Researcher: The target is a lipocalin-like domain-containing protein from Cyclobacteriaceae: MKRPTLIYLLGMFLSSCALLEDNNSQVSTEVRNSSELTEILTSATGLSIITFIEDGRDKTSQFSGYIFSFNTDGSVRASLNGIDISGTYRVFRDDGRLELEMDFPLNSPLYELDDDWYFESKTSDTLSFEDSGDRLVFQF

The starting binder is this nanobody: QVQLQESGGGLVQPGGSLRLSCAASGSISSIEMMGWYRQPPGKQREWVATILRDGSTLYADSVKGRFAISRDNAKNTVYLQMNDLKPEDTAVYYCNAYKDDDWSWGQGTQVTVSS

Predicted structure:
């Protein structure tokens, strides 16, 4: 009964394209419009900042411990040890690019997030944005 | 409205120390969060340190091990002890406070680190 082994080896050689498609399906950037991005943000139970780079400087540590919640009313809440800091956000398309605009009051320690962030990609556990070489990455 | 006034800034040589004070117009024991920020010449304001109501502290990486934030509730004052000062620490230093969904800021105190 050696024929089943040959069949399994042949099956491996046929799957080059299938392996490519499996790899392609793991690199998801399919967020098509502002409604989809908004749903992703508002459905999350809380987001952490795992990357914040501004002018080539890694400033991630200043957001350590903050958990972000995006609400359907256009508010965003950043919580640190039960202390809440409120801002607002918008999701829209500008010049064919999907963006997240956040607005924290200028007197807030979170004002560095106060910018337009172009959507870059989504994975199973991250949501990535950029702006002219600056980076912002949330983790679910 | 909580009023905040910074003091203790000045000119100091590299490697020197300063202690900044932030005096509040009222009790600070109920203030949820207080902190220090700085604005270097020609740059945006940046976070330096935070002290929470429960006494926990957080620091920017650039100042860890050199700066210490503390509070004295009896004096309604928050301090920033600044050691091993470097020219890049030159800035206007601001104190802030978060209470009752409101932020209050001081007017700032100048720190200049120059040989």
């Amino acid at each position: 009964m050696k024929r089943p082994t040959l069949i399994y080896l042949l099956g491996m050689f046929l799957s080059s394209c299938a392996l490519l498609e499996d790899n392609n399906s793991q690199v998801s950037t399919e967020v098509r419009n502002s409604s989809e991005l908004t749903e992703i943000l508002t459905s999350a139970t809380g987001l952490s900042i795992i990357t914040f780079i501004e002018d080539g400087r890694d400033k991630t540590s200043q957001f350590s411990g903050y958990i972000f919640s995006f609400n359907t009313d256009g508010s965003v809440r950043a919580s640190l040890n039960g202390i809440d800091i409120s801002g607002t956000y918008r999701v829209f398309r500008d010049d064919g690019r999907l963006e997240l605009e956040m607005d924290f009051p200028l007197n807030s320690p979170l004002y560095e997030l106060d910018d337009d962030w172009y959507f870059e990609s989504k994975t199973s556990d991250t949501l990535s944005f950029e702006d002219s070489g600056d980076r912002l990455v949330f983790q679910f | 409205q909580v009023q905040l006034q910074e003091s203790g800034g000045g000119l100091v040589q590299p490697g020197g120390s300063l202690r900044l004070s932030c005096a509040a117009s009222g009790s600070i024991s109920s203030i949820e969060m207080m902190g220090w920020y700085r604005q270097p010449p020609g740059k945006q304001r940046e976070w330096v340190a935070t002290i929470l109501r429960d006494g926990s502290t957080l620091y920017a990486d650039s100042v860890k091990g050199r700066f210490a934030i503390s509070r004295d509730n009896a004096k309604n004052t928050v301090y920033l002890q600044m050691n091993d000062l470097k020219p890049e620490d030159t800035a206007v230093y601001y104190c802030n406070a978060y209470k009752d969904d409101d932020w209050s800021w001081g007017q700032g105190t100048q720190v200049t680190v120059s040989s």

Where do they meet?

Modeller: With each chain numbered sequentially, the nanobody covers the target's strand residues L80, I83 and I85, the loop at N107 and S108, and P109 beside it. Its CDRs and framework both take part. All structures and binding effects here are predicted, not measured, and may be mistaken.

Researcher: Does Y98P improve the binder's affinity?

Modeller: No, predicted affinity drops. Y98, in CDR3, rests on target I83 and hydrogen-bonds to the backbone of D84. Proline lacks both the aromatic ring and the hydroxyl, which may explain why no reliable pose emerges.

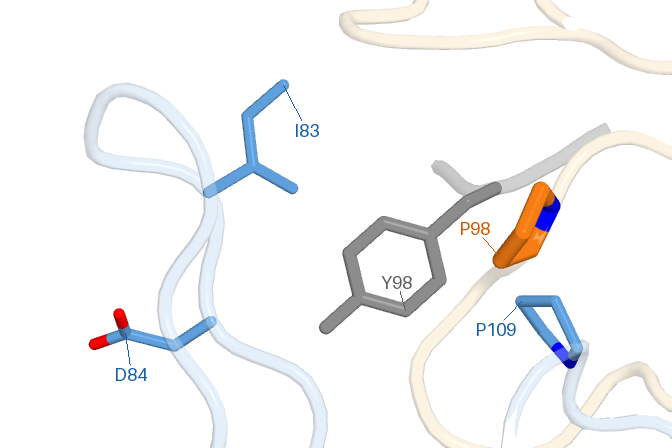
Y98P overlaid on the earlier pose near target I83, D84 and P109, with the old side chain gray, the new orange and the target blue. Here and below, any dashes link polar atoms that lie close in one sampled model; the text goes by what most predictions agree on, which may be fewer bonds.

Researcher: Categorise Y98W: affinity-enhancing, affinity-reducing or affinity-neutral.

Modeller: Affinity-reducing, in the prediction, with an uncertain pose. Tryptophan is still aromatic, but its larger ring may not fit against target I83 while also reaching D84.

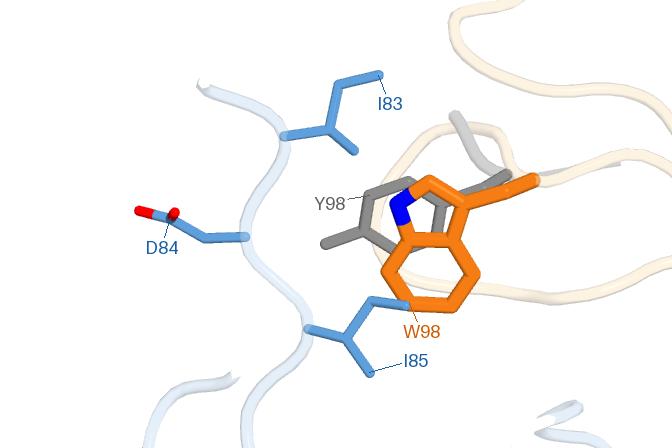
Y98W beside target I83, D84 and I85.

Researcher: Does E32Y+L58W bind more tightly or more loosely than the current lead?

Modeller: More loosely, as modelled. E32 in CDR1 touches target I83, and L58 in CDR2 touches L80. Both become bulky aromatics, and without a dependable pose this design cannot show which is responsible.

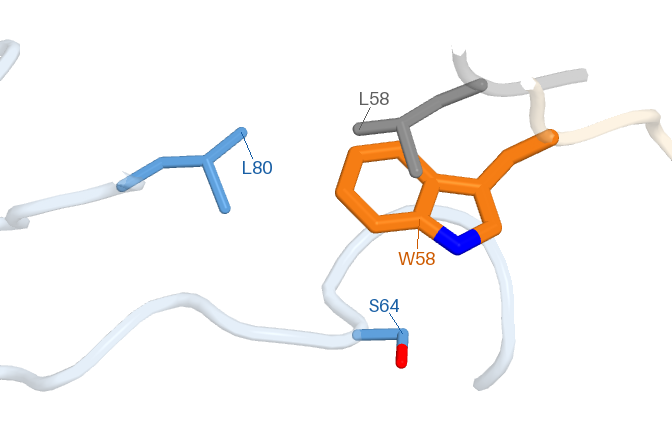
L58W with target S64 and L80.

Researcher: Does L52Q improve affinity?

Modeller: No, computed affinity falls. L52 in CDR2 lies against target N81 and I83. A polar amide probably suits the greasy isoleucine poorly, though the new pose is too uncertain to confirm that.

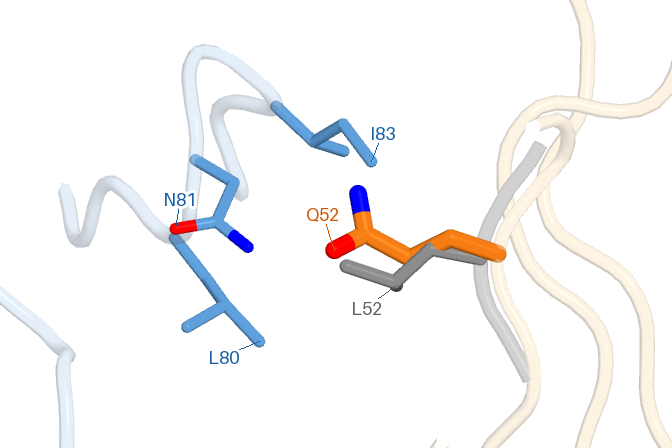
L52Q overlaid on the earlier pose, with target L80, N81 and I83.

Researcher: How would you categorise M33W+S56T?

Modeller: As affinity-reducing, by prediction. M33 in CDR1 sits on target I83, while S56 in CDR2 only grazes N81. A rigid indole could crowd the space that flexible methionine fills, but the pose is unresolved and the two effects cannot be separated.

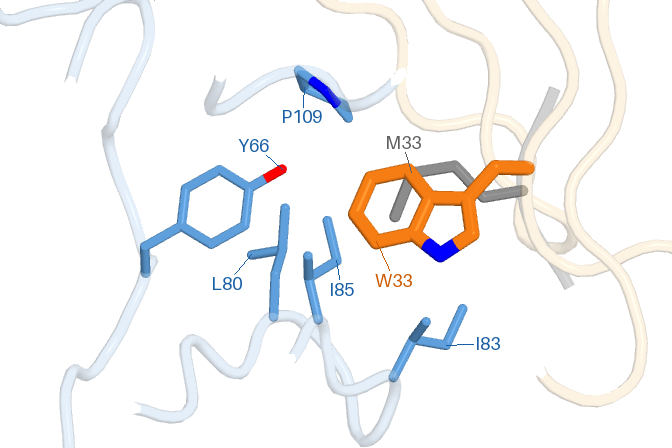
M33W among target Y66, L80, I83, I85 and P109.

Researcher: With L58W alone, is binding tighter or looser?

Modeller: Tighter, in the model. Leucine reaches only target L80, whereas tryptophan spreads across S64, L80 and N81, and binder M33 now meets L80 too. The broad ring seems to cover more of this patch, which also points to E32Y as the problem in the earlier pair. This becomes the current lead.

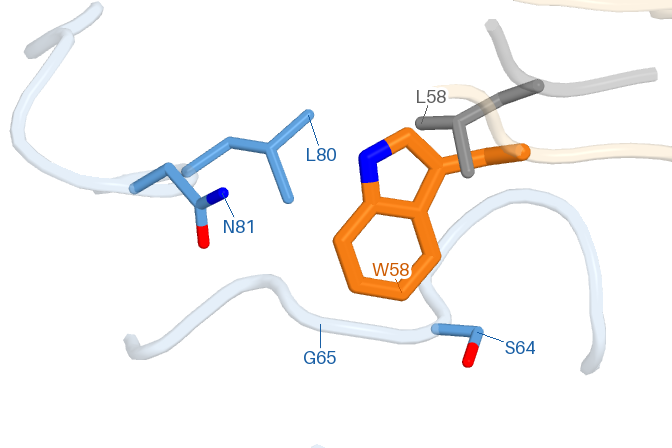
L58W with target S64, G65, L80 and N81.

Researcher: Does adding D54N+D101K improve affinity?

Modeller: Yes, predicted affinity improves greatly, and both are carried forward. Their own contacts don't explain it: position 54 in CDR2 still only brushes target N81, and 101 in CDR3 has no lasting contact. Elsewhere, binder W103 gains a hydrogen bond to target S108, and binder K43 is no longer close to the like-charged target R57. Shedding negative charge may suit this acidic target, but neither substitution can be credited alone.

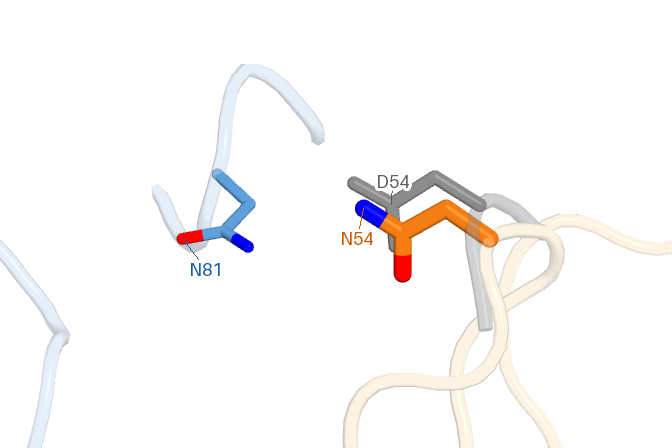
D54N next to target N81.

Researcher: Which category does S56G+K101L fall into?

Modeller: Strongly affinity-reducing, as computed, with no trustworthy pose. Binder S56 hardly meets target N81 and K101 has no stable partner, so contacts say little. Glycine might loosen CDR2, or the lost positive charge might matter.

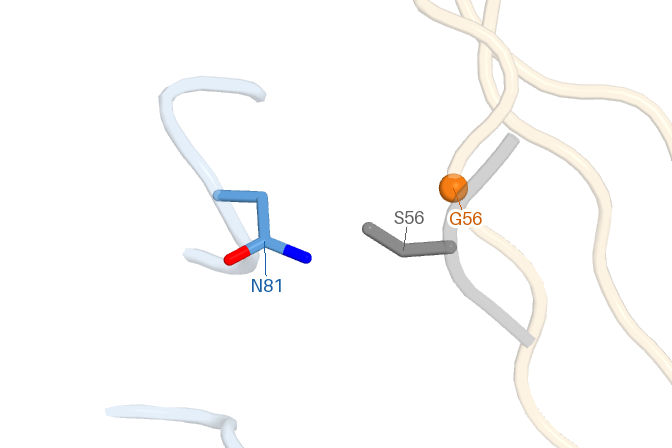
S56G near target N81.

Researcher: Is L52V+Y98F a tighter or looser binder than the current lead?

Modeller: Neither; it is predicted to bind about as well, so the current lead stays. Valine gives up target L80 but keeps N81 and I83, while binder N54 and W58 gain contacts with N81. Phenylalanine keeps target I83 and I85 but has no hydroxyl, and the bond to D84 goes. The W103 bond to target S108 also disappears, and binder K43 nears target R57 again. Gains and losses may cancel.

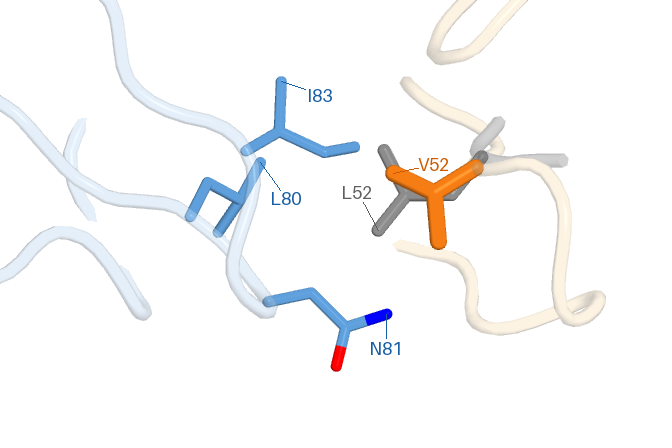
L52V with target L80, N81 and I83.

Researcher: Does Y98W improve affinity on the current lead?

Modeller: No, modelled affinity drops sharply. Tryptophan holds on to target I85 but loses I83 and the D84 bond. Binder W105 settles against target N107, but W103 loses its hydrogen bonds to N107 and S108. The larger ring apparently disturbs CDR3's fit.

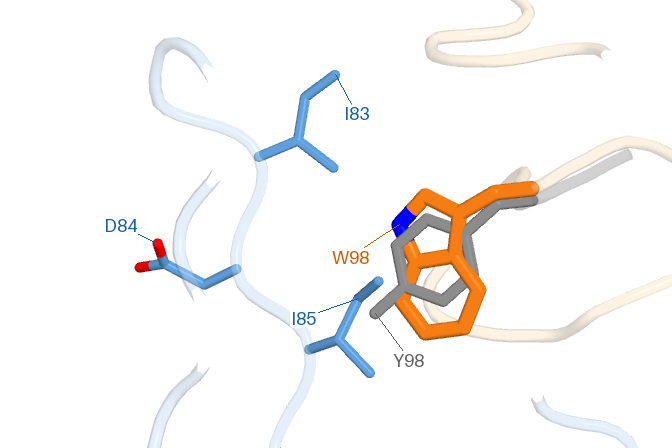
Y98W against target I83, D84 and I85.

Researcher: Categorise S56D.

Modeller: Affinity-reducing, according to the prediction. Aspartate turns a glancing contact with target N81 into a hydrogen bond, but binder W103 loses its bond to S108. Placing another negative charge near an acidic target may cost more than the new bond repays.

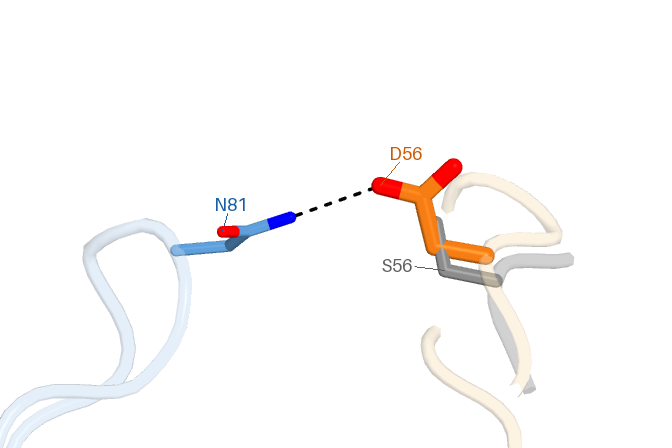
S56D beside target N81.

Researcher: Does Y98W+W103Q bind more tightly or more loosely?

Modeller: Far more loosely, in the model, and the pose is unreliable. W103 in CDR3 normally spans target I85, N107, S108 and P109, a surface glutamine is unlikely to cover. Y98W is already very unfavorable alone, however, so the cost of W103Q is unknown.

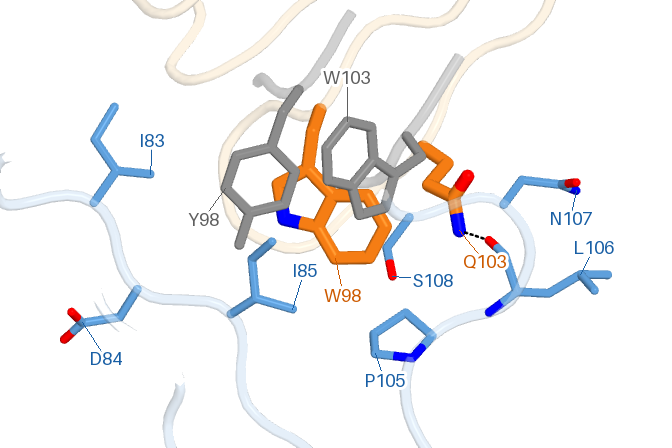
W103Q and Y98W with target I83 to I85 and P105 to S108.

Researcher: Does W58Y+Y98R improve affinity?

Modeller: No, predicted affinity falls steeply, and no convincing pose forms. Tyrosine at 58 offers target L80 a smaller ring, and arginine at 98 brings a charge to target I83 and I85. Either could contribute.

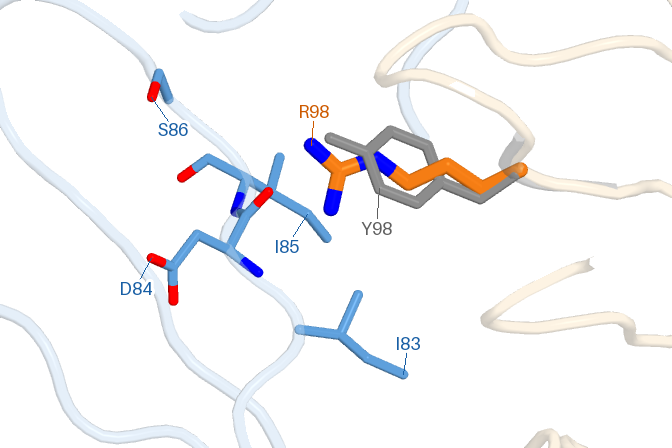
Y98R overlaid on the earlier pose, with target I83, D84, I85 and S86.

Researcher: And the category for Y98R alone?

Modeller: Strongly affinity-reducing in the prediction, again without a settled pose. Target D84 might look like a salt-bridge partner, but tyrosine bonds to its backbone while lying on two isoleucines, a role arginine probably fills badly. This could account for the previous result, leaving W58Y undecided.

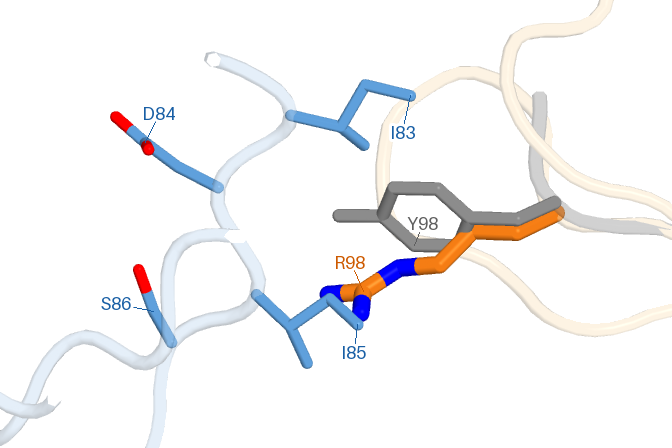
Y98R alone, overlaid on the earlier pose near target I83 to S86.

Researcher: Is binding tighter or looser with N96D+D102R?

Modeller: Much looser, as computed. Both lie in CDR3. N96 just skims target P109, whereas aspartate meets N107, and position 102 makes no consistent contact either way. The binder shifts, and W103 loses its backbone hydrogen bond to target N107. A charge at the interface may drive that shift, though neither substitution is isolated.

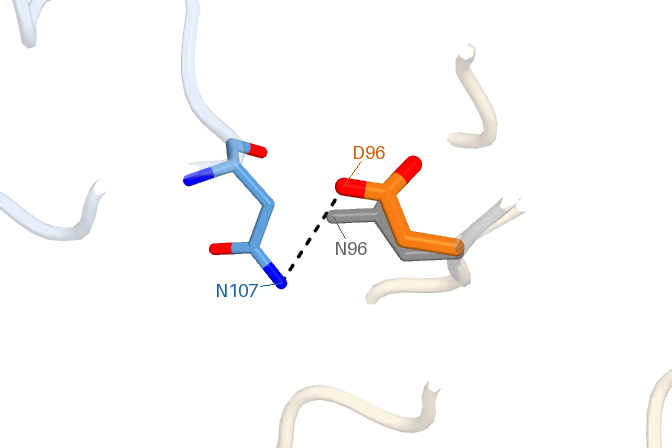
N96D near target N107, with the earlier binder overlaid on the new pose.

Researcher: Does N54S+W58A improve affinity?

Modeller: No, expected affinity drops a long way, and the pose is doubtful. Alanine removes the ring lying on target L80, a plausible cause given the benefit of L58W. Serine at 54 alters only a faint contact with target N81, but may play a part.

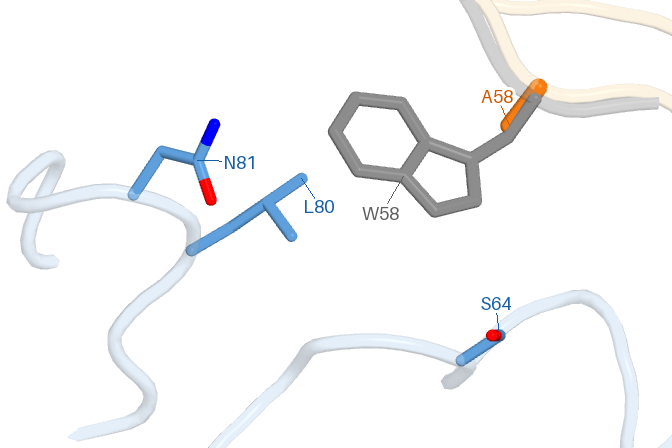
W58A overlaid on the earlier pose, with target S64, L80 and N81.

Researcher: Categorise L52V alone.

Modeller: Affinity-enhancing, as predicted, and it becomes the current lead. Valine releases target L80 and keeps N81 and I83. Binder N54 now hydrogen-bonds to N81, and W58 presses against it, so the shorter side chain seems to let CDR2 settle closer. Since L52V+Y98F merely breaks even, losing the tyrosine hydroxyl probably offsets this gain.

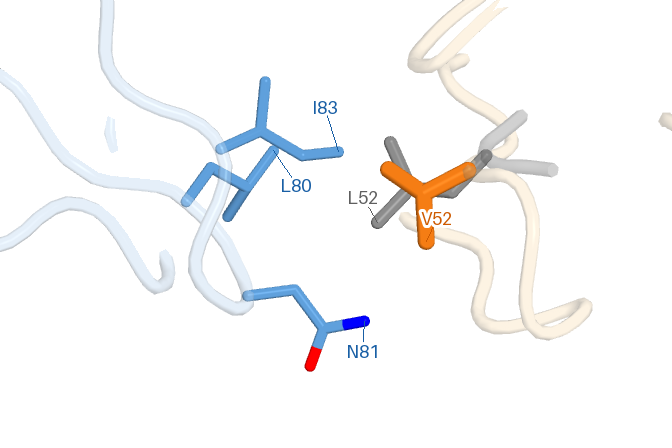
L52V alone, beside target L80, N81 and I83.

Researcher: Which design is best overall?

Modeller: The one carrying L52V+D54N+L58W+D101K, predicted to bind far better than the start and with a confidently modelled interface: QVQLQESGGGLVQPGGSLRLSCAASGSISSIEMMGWYRQPPGKQREWVATIVRNGSTWYADSVKGRFAISRDNAKNTVYLQMNDLKPEDTAVYYCNAYKDKDWSWGQGTQVTVSS

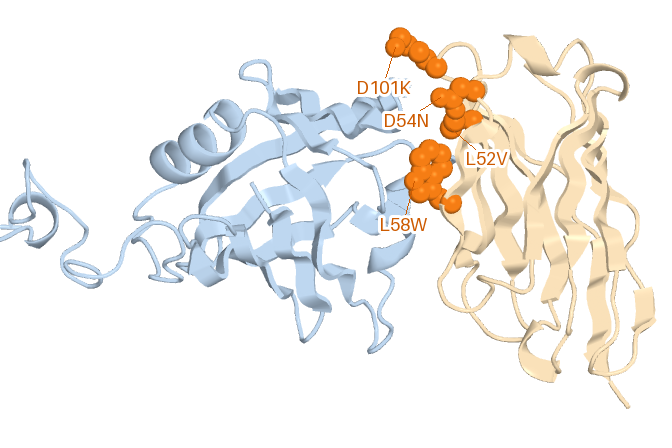
The whole final complex, with the target pale blue, the binder pale orange and the substituted side chains as orange spheres.

Researcher: What does this target want from a binder?

Modeller: The predictions favor close hydrophobic cover of target L80, I83 and I85, edged with hydrogen bonds. On the binder, that means tyrosine at 98, for its ring and its bond to the D84 backbone, a broad tryptophan at 58, and a compact valine at 52, with E32 and M33 retained over I83. They favor N54 and K101 as a pair in place of two aspartates.

Binder W103 covers the target's I85 and N107 to P109, and the framework completes the interface: Y37 on target P109, W105 bonding to N107, W47 on S61 and Q62, Q44 bonding to K59, and E46 forming a salt bridge with R57. These contacts look worth preserving, though none is tested singly.

The predictions disfavor proline, tryptophan or arginine at binder position 98, glutamine at 52 and aspartate at 56. Less certainly, they argue against bulky rings at 32 or 33, cutting 58 back to alanine, and giving up the positive charge at 101.